Target, the powdery mildew resistance protein RPW8 from Rosa chinensis: MADAVADMTKRSAYFQQIEEDVLKYSKALTDMRTTLSFFQTKDMNELLEFHKKLESILEHLTDETQVLSRFEGFPTKKLKTMRTAATLHS
Starting antibody Fv, heavy chain (HC) then light chain (LC), each numbered sequentially from its first residue: VH: EVQLVESGGGLVQPGGSLRLSCAASGFTLSSSAIHWVRQAPGKGLEWVAYILPLIDFASYADSVKGRFTISADTSKNTAYLQMNSLRAEDTAVYYCARTLLTSEDDPDGRMSGGFGYWGQGTLVTVSS VL: DIQMTQSPSSLSASVGDRVTITCRASQSIDDYLAWYQQKPGKAPKLLIYSASTLQSGVPSRFSGSRSGTDFTLTISSLQPEDFATYYCQQSYETPLTFGQGTKVEIK

Here is the predicted structure of the unmutated complex.
Amino acid sequence: MADAVADMTKRSAYFQQIEEDVLKYSKALTDMRTTLSFFQTKDMNELLEFHKKLESILEHLTDETQVLSRFEGFPTKKLKTMRTAATLHS
Amino acid sequence: EVQLVESGGGLVQPGGSLRLSCAASGFTLSSSAIHWVRQAPGKGLEWVAYILPLIDFASYADSVKGRFTISADTSKNTAYLQMNSLRAEDTAVYYCARTLLTSEDDPDGRMSGGFGYWGQGTLVTVSS
Amino acid sequence: DIQMTQSPSSLSASVGDRVTITCRASQSIDDYLAWYQQKPGKAPKLLIYSASTLQSGVPSRFSGSRSGTDFTLTISSLQPEDFATYYCQQSYETPLTFGQGTKVEIK
């Protein structure tokens, strides 16, 4: 009984943190959704610089998938492709 | 209400320079991609360049690369097109345009919305 | 670079006619295709984006479709205000490119 109550409390706090992340980073993520959607380059240095800017925001999110799902049209496949390219270059 | 207003067009000699402005209102420039599209008299539309103001990233058509520079001043909510080493073939009406942001998920992150907003255009004439 | 080949370059039609304009991409561009209408002395106006999605405020007589790399703009019943030049544009990758345009004239 006590373990189930503690577990429910942790889940509630986790979802509260997600809501807080959405509110706190709403403008930054909305601006980044547009920027990531339209960003195109053949220059690896430009891609790495942009990737660095993206990650500086995304690293603060408690659950990236849950937070980004609140931003309709966020280009999640392009983000994964960019991360793969950045990893292979390093 | 979203508005884009171009200014700075005029008559200039070959080899000269001109700076166009695109004043934006009704939206924040940092949340957008701003494009320049030109149309020579009696001709079709030609994409010139775009900027992502948030990260100060720009890309250019080959026909203007090295001669034109696109920039943005987010404090004035205005984009600029600096045109150097102008040629007769640069004579055109210059439009600034903003892409639509579609409400649908686009995991490939392409410019799926088209240019929903255009300025009225500003005429640049390059003639001796 | 992706070339957009638009046809015809001009056509004559009467009010009430069904008008079809085609645009072919030089490579696959998925559905990243827009259609614009332009009247003399005015900026282009977005009609269709994502190949087939009608922009808000555009009459339902306009429609777009795709078959592979071939895209079609259809006006089901031409109206007097539809006499204009029409452009397709790929939004798949930079440099963004337009078709050369189709002038729709009164017969």
Every structure and every verdict on binding below was computed; nothing was measured at the bench.

The first candidate made two changes to the starting design, S32G in CDR-H1 and Y50L in CDR-H2 of HC, and the pair was predicted to be strongly harmful. HC Tyr50 had packed against target Phe38 and used its side chain to hydrogen-bond the backbone of target Phe38 and Gln40; HC Ser32 had only grazed target Thr34. The model settled on no reliable pose for the pair, so the new contacts are unknown. Leucine is greasy but has no hydroxyl, which may have mattered, though the changes were not separated. The starting design remained the incumbent.

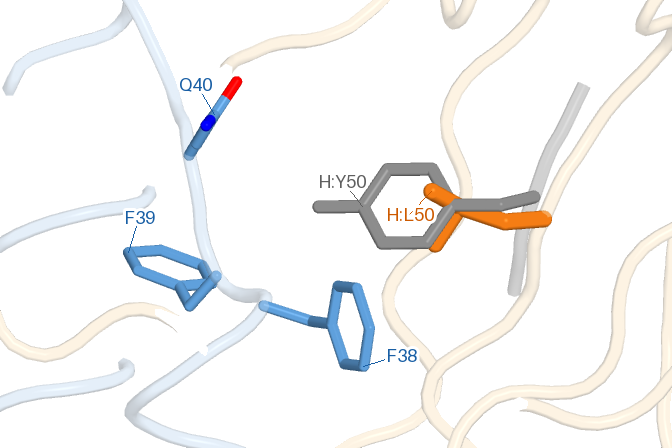
Close-up of HC Y50L near target Phe38, Phe39 and Gln40, with the old side chain gray, the new one orange and the target's residues blue. Only one of the repeated predictions is pictured each time, with dashes for its possible hydrogen bonds; the text counts only contacts that most of the models share.

The next candidate combined Y50R in CDR-H2 with P107I in CDR-H3, both on HC. It too was predicted to be strongly harmful, and the incumbent stayed. HC Tyr50 was doing the work already described, while HC Pro107 shared backbone-to-backbone hydrogen bonds with target Lys77 and Lys78. Again no trustworthy pose emerged. Arginine replaces an aromatic ring with a long charged chain, probably a poor match for Phe38, but P107I may share the blame.

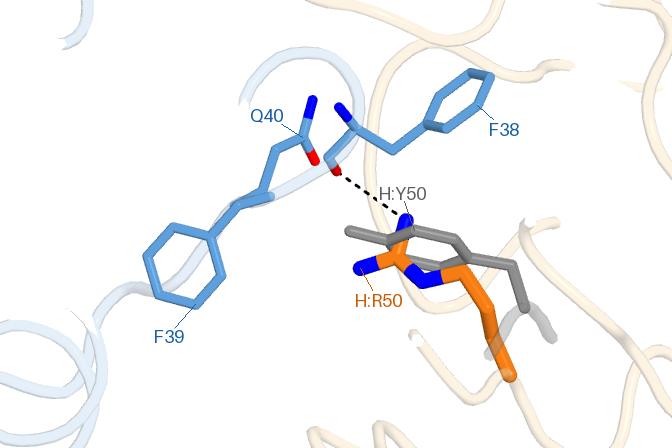
Close-up of HC Y50R, with target Phe38, Phe39 and Gln40 drawn.

Two small changes in CDR-H1 of HC came next, T28S and S30T, and together they were predicted to be plainly helpful. Residue 28 lightly touched target Lys27 both before and after. At position 30, serine had made only light contact with target Lys27, Asp31 and Thr35, whereas threonine formed a hydrogen bond to Asp31. That polar contact with an acidic residue is a likely contributor, though the pair was never split. Both changes were carried forward into a new incumbent.

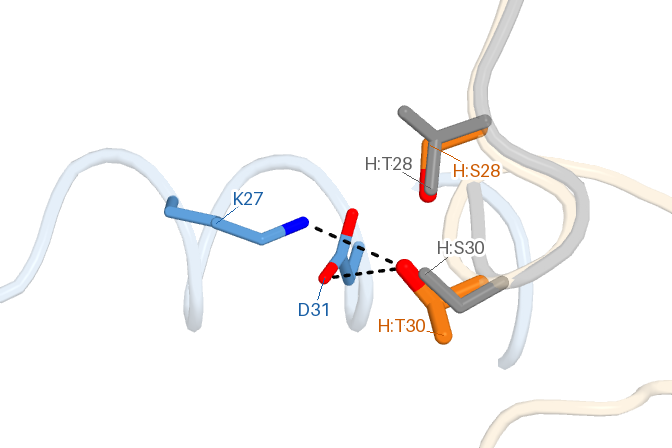
Close-up of HC S30T and T28S beside target Lys27 and Asp31.

On that background, a candidate carried L54V in CDR-H2 of HC, and it was predicted to be strongly harmful. HC Leu54 had packed on target Asp31 and Met32; valine kept Asp31, picked up Thr35 and lost Met32. The hydrogen bond from HC Thr30 to Asp31 disappeared, as did HC Ile55's contacts with target Lys53. There were gains as well, including a salt bridge between LC Glu93 and target Lys42, so the contact list alone does not account for so large a drop. Valine's shorter side chain is a plausible cause. The incumbent was kept.

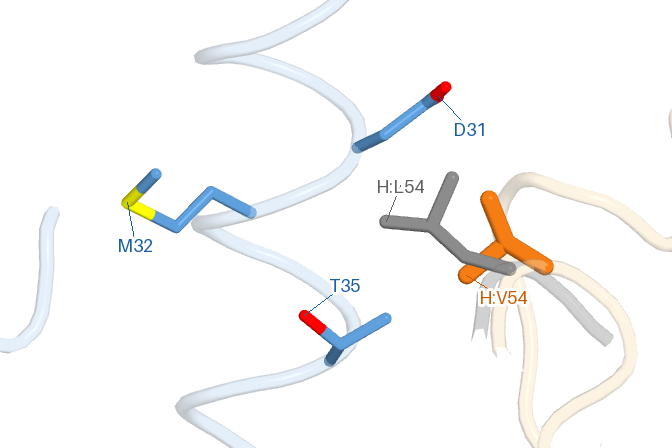
Close-up of HC L54V, with target Asp31, Met32 and Thr35 drawn.

F57I, also in CDR-H2 of HC, was the following change; the prediction called it strongly harmful. HC Phe57 had packed on target Phe39, Thr41 and Glu46, and isoleucine held on to Phe39 and Glu46 only. Elsewhere, HC Tyr50 lost its hydrogen bond to the backbone of Phe38, and HC Pro107 lost its backbone pairing with Lys78. Isoleucine is smaller and has no aromatic ring, which probably weakened this patch. The incumbent did not change.

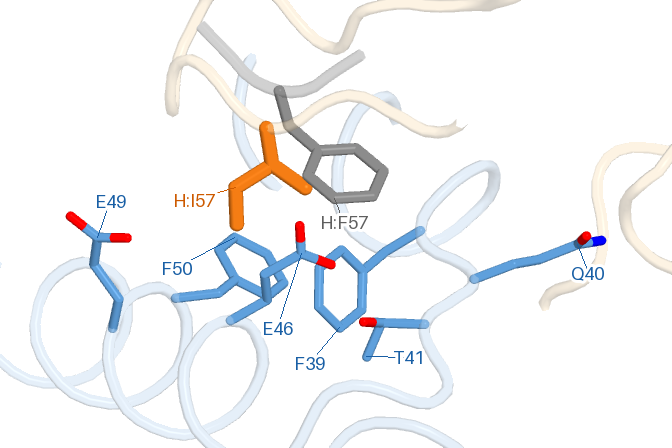
Close-up of HC F57I among target Phe39, Gln40, Thr41, Glu46, Glu49 and Phe50.

In CDR-H3 of HC, L101D was tried and was predicted to be plainly harmful, though not among the steepest falls. HC Leu101 had packed on target Phe38. The aspartate had no lasting contact with the target, and the whole binder sat differently. A negative charge is a poor partner for a phenylalanine ring, which may be why the original arrangement was abandoned. The incumbent stood.

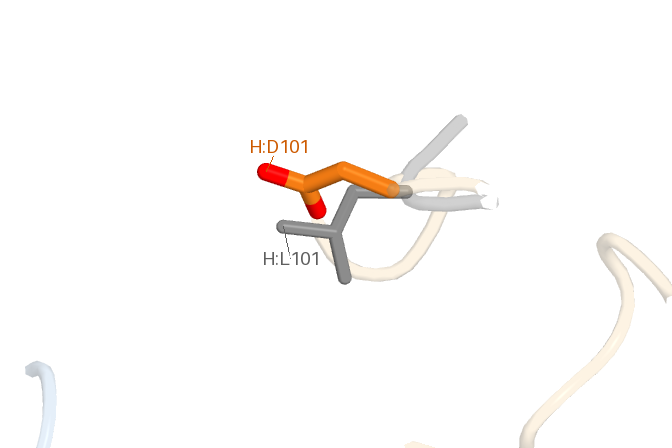
Close-up of HC L101D, with the old binder laid onto the new pose and no target residue close enough to be drawn.

The next candidate returned to CDR-H2 of HC with L52F, predicted to be plainly helpful. HC Leu52 had packed on target Thr35, Phe38 and Phe39; phenylalanine kept all three and added Phe50. HC Leu54 gained Ala28 and Ile57, and HC Ser28 now hydrogen-bonded Lys27. Some contacts were given up, among them HC Ala33 on Phe38 and HC Tyr50's hydrogen bond to the Phe38 backbone. The larger aromatic side chain probably repaid those losses by covering more of the phenylalanine-rich surface. L52F joined T28S and S30T in the incumbent.

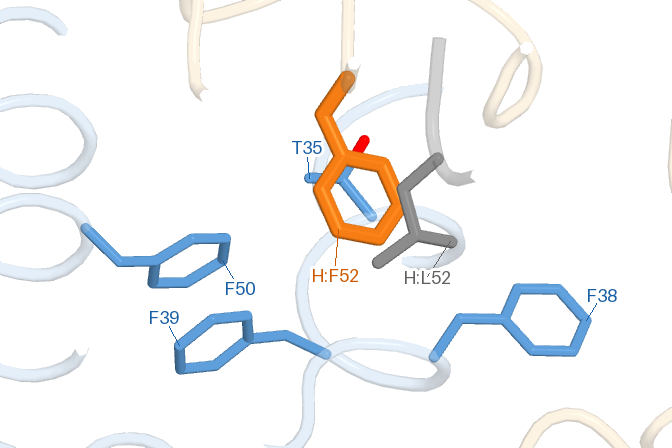
Close-up of HC L52F against target Thr35, Phe38, Phe39 and Phe50.

Then came F57N in CDR-H2 paired with G109P in CDR-H3, both on HC, a combination predicted to be strongly harmful. In this incumbent HC Phe57 packed on target Phe39, Glu46, Glu49 and Phe50, while HC Gly109 made only light contact with Ser37, Phe38 and Lys78. No dependable pose was found for the pair. Asparagine is small and polar where a greasy ring had been, a likely problem, but the proline could have contributed. Neither change was kept.

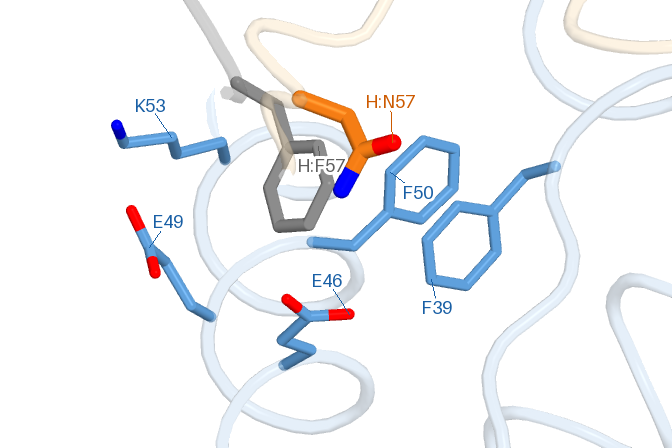
Close-up of HC F57N, the variant laid onto the earlier design's pose, with target Phe39, Glu46, Glu49, Phe50 and Lys53 drawn.

L54V on HC was tested again, now beside HC Phe52, and was predicted to be plainly harmful, less severely than before. HC Leu54 had been packing on target Ala28, Asp31, Met32 and Ile57. Valine kept Ala28 and Asp31 and touched Thr35, but lost Met32 and Ile57. The shorter side chain probably reached less of the greasy surface. Leucine stayed in the incumbent.

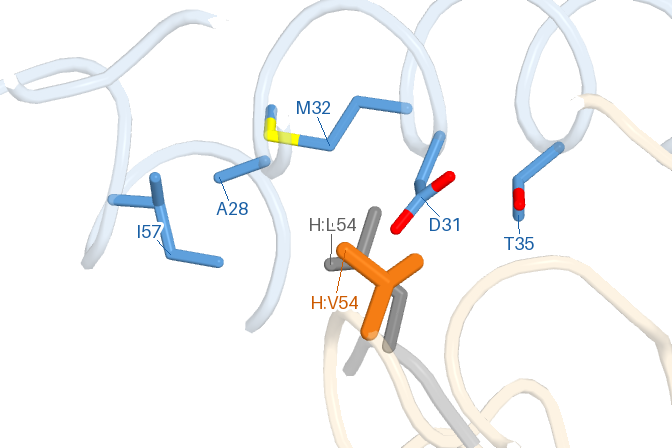
Close-up of HC L54V, with target Ala28, Asp31, Met32, Thr35 and Ile57 drawn.

S28D in CDR-H1 of HC was predicted to be plainly harmful. HC Ser28 had hydrogen-bonded target Lys27, so an acid there might look attractive on charge alone. Instead the computed pose changed and the aspartate had no stable contact with the target. The contacts do not say why. The incumbent kept its serine.

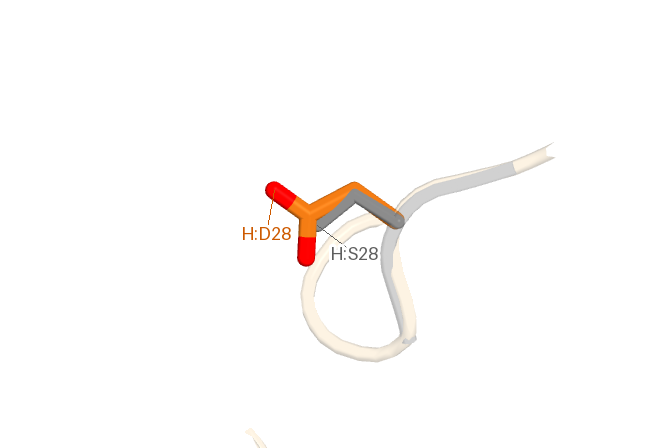
Close-up of HC S28D, with the old binder laid onto the new pose and no target residue close enough to be drawn.

Another candidate joined L101E and S112D, both in CDR-H3 of HC, and was predicted to be strongly harmful. HC Leu101 had packed on target Phe38, with HC Ser112 brushing the same residue. In the different pose that resulted, neither acid held any lasting contact. Glutamate, like aspartate before it, puts charge where a greasy side chain had met an aromatic ring, though S112D came along and its share is unknown here. The incumbent was unchanged.

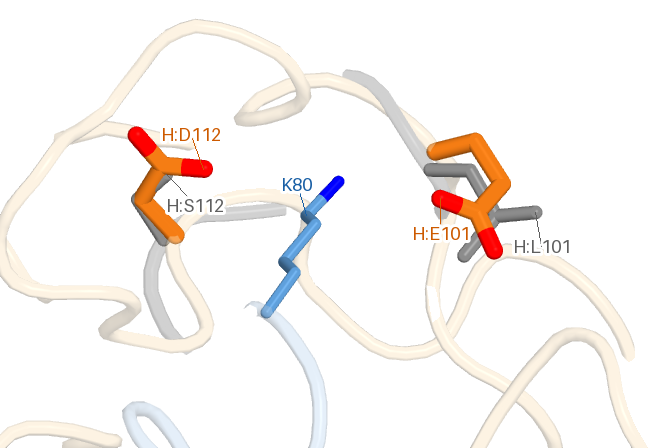
Close-up of HC L101E and S112D, with the old binder laid onto the new pose and target Lys80 drawn.

I55V in CDR-H2 and S103D in CDR-H3, both on HC, made up the next candidate, which was predicted to be strongly harmful. HC Ile55 had packed on target Thr35, Phe50, Lys53 and Leu54; valine kept all but Thr35. Residue 103 had no steady contact with the target either before or after. The pose shifted, and the one lost contact hardly explains so large a fall. Valine's smaller size may matter, but the added charge cannot be ruled out. Both changes were dropped.

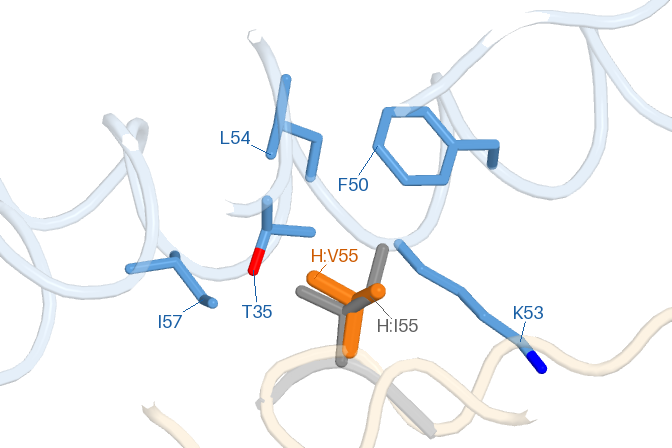
Close-up of HC I55V near target Thr35, Phe50, Lys53, Leu54 and Ile57.

D105L and S112D, both in CDR-H3 of HC, were then tried together, and the pair was predicted to be harmless, neither gaining nor losing noticeably. HC Asp105 had made no steady contact, and leucine there only grazed target Arg33, Ser37 and Gly73. Residue 112 lightly touched Phe38 as either serine or aspartate. With so little contact at stake, a flat result is unsurprising. Neither change was adopted.

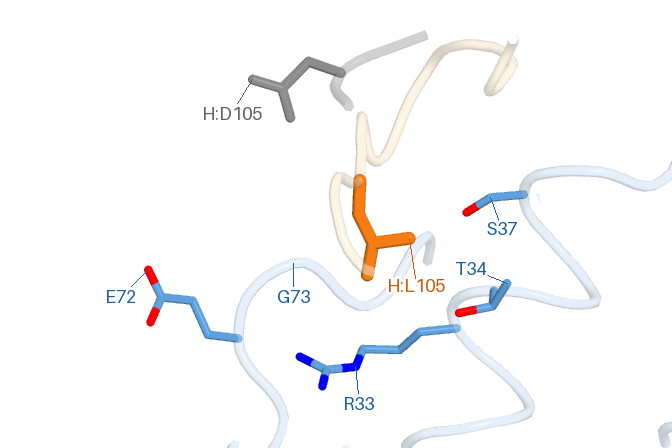
Close-up of HC D105L, the old binder laid onto the new pose, with target Arg33, Thr34, Ser37, Glu72 and Gly73 drawn.

A single change, G109W in CDR-H3 of HC, was predicted to be strongly harmful. HC Gly109 had only brushed target Ser37, Phe38 and Lys78. Tryptophan packed on Lys80, Thr81 and Thr84, and its backbone hydrogen-bonded Thr84, but in a different pose. The bulky side chain probably could not fit the original arrangement, and its new contacts did not rescue the prediction. Glycine stayed.

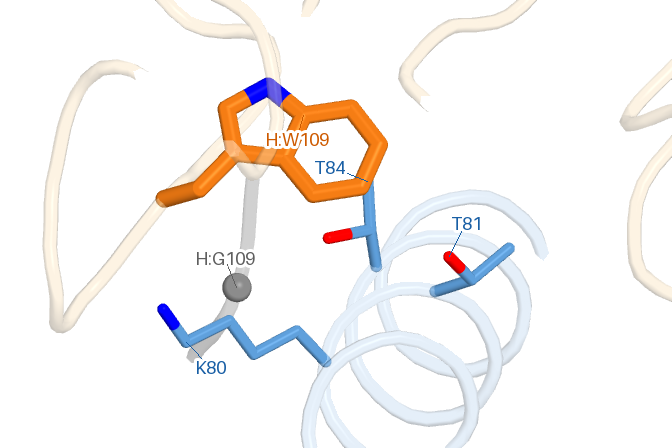
Close-up of HC G109W, the old binder laid onto the new pose, with target Lys80, Thr81 and Thr84 drawn.

One candidate put changes on both chains, L54V in CDR-H2 of HC and E93D in CDR-L3 of LC, and was predicted to be strongly harmful. HC Leu54 had covered target Ala28, Asp31, Met32 and Ile57, while LC Glu93 packed on Lys42 and formed a salt bridge with it. No pose could be trusted for the pair. Both new side chains are shorter than the old ones, which may have cost reach, but the effect of E93D alone remains unknown. The incumbent held.

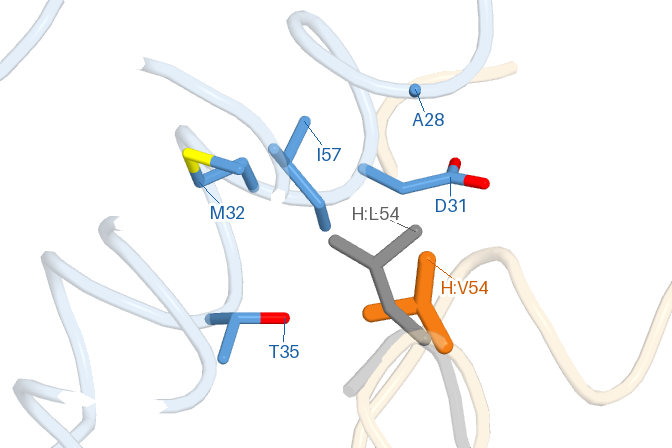
Close-up of HC L54V, with target Ala28, Asp31, Met32, Thr35 and Ile57 drawn.

T30A and S31Y, neighbors in CDR-H1 of HC, were changed together, with a prediction of strongly harmful. HC Thr30 had hydrogen-bonded target Lys27 and Asp31, and HC Ser31 had lightly touched Asp31 and Thr34. In a different pose, the alanine made no steady contact and the tyrosine packed on Lys77. Alanine has no hydroxyl to replace the lost hydrogen bonds, and tyrosine is much bulkier than serine; either could be responsible. The incumbent kept Thr30 and Ser31.

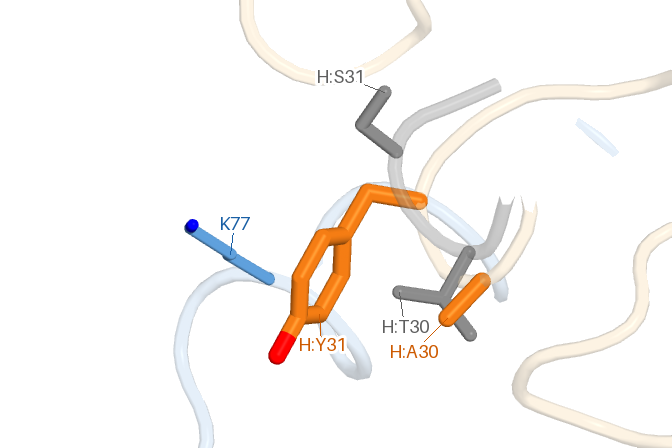
Close-up of HC T30A and S31Y, with the old binder laid onto the new pose and target Lys77 drawn.

F57M in CDR-H2 of HC was predicted to be strongly harmful. HC Phe57 had packed on target Phe39, Glu46, Glu49 and Phe50; in a different pose, methionine packed on Thr41, Lys42, Met44 and Leu47 instead. Methionine is greasy but not aromatic, so greasiness alone was probably not enough here. The incumbent was retained.

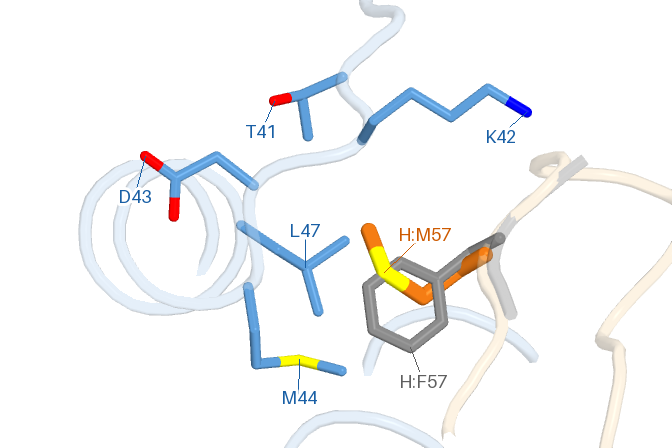
Close-up of HC F57M, the old binder laid onto the new pose, with target Thr41, Lys42, Asp43, Met44 and Leu47 drawn.

The best design overall was therefore the incumbent carrying T28S, S30T and L52F on HC, predicted to be a large improvement over the start, with moderate confidence in its modelled interface: VH: EVQLVESGGGLVQPGGSLRLSCAASGFSLTSSAIHWVRQAPGKGLEWVAYIFPLIDFASYADSVKGRFTISADTSKNTAYLQMNSLRAEDTAVYYCARTLLTSEDDPDGRMSGGFGYWGQGTLVTVSS VL: DIQMTQSPSSLSASVGDRVTITCRASQSIDDYLAWYQQKPGKAPKLLIYSASTLQSGVPSRFSGSRSGTDFTLTISSLQPEDFATYYCQQSYETPLTFGQGTKVEIK

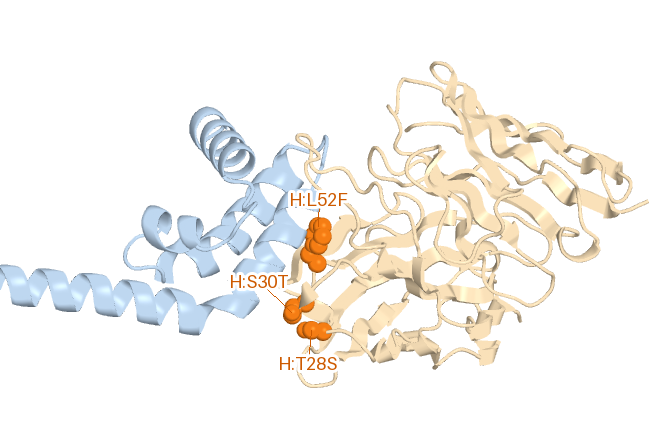
The whole final complex, with the target pale blue, the binder pale orange and the side chains that differ from the start shown as orange spheres.

The predictions favor a binder that lays greasy and aromatic CDR-H2 side chains over target Phe38, Phe39 and Phe50, with polar contacts at the rim. On HC, position 52 did better with phenylalanine than leucine. Position 57 wants phenylalanine: isoleucine and methionine each failed alone, and asparagine failed alongside G109P. Position 54 wants leucine, since valine was harmful twice alone and once with E93D. Isoleucine at 55 looks worth keeping, though valine was tried only with S103D. Tyrosine at 50 also seems worth keeping, with the caution that both replacements had companions and that its hydrogen bond to Phe38 was lost in the helpful L52F candidate.

In CDR-H3, position 101 wants a greasy side chain facing Phe38; aspartate was harmful alone, and glutamate was harmful with S112D. Glycine at 109 should not become tryptophan, and proline is doubtful. Positions 105 and 112 tolerated their joint change, so they offer room but no evident gain.

In CDR-H1, small hydroxyl side chains suit positions 28 and 30, near Lys27 and Asp31. Aspartate at 28 is best avoided despite the nearby lysine, and losing the hydroxyl at 30 is risky, though alanine was tested only with S31Y. On LC, Glu93 is worth preserving for its modelled salt bridge with Lys42, a lesson resting on contacts more than on any isolated change.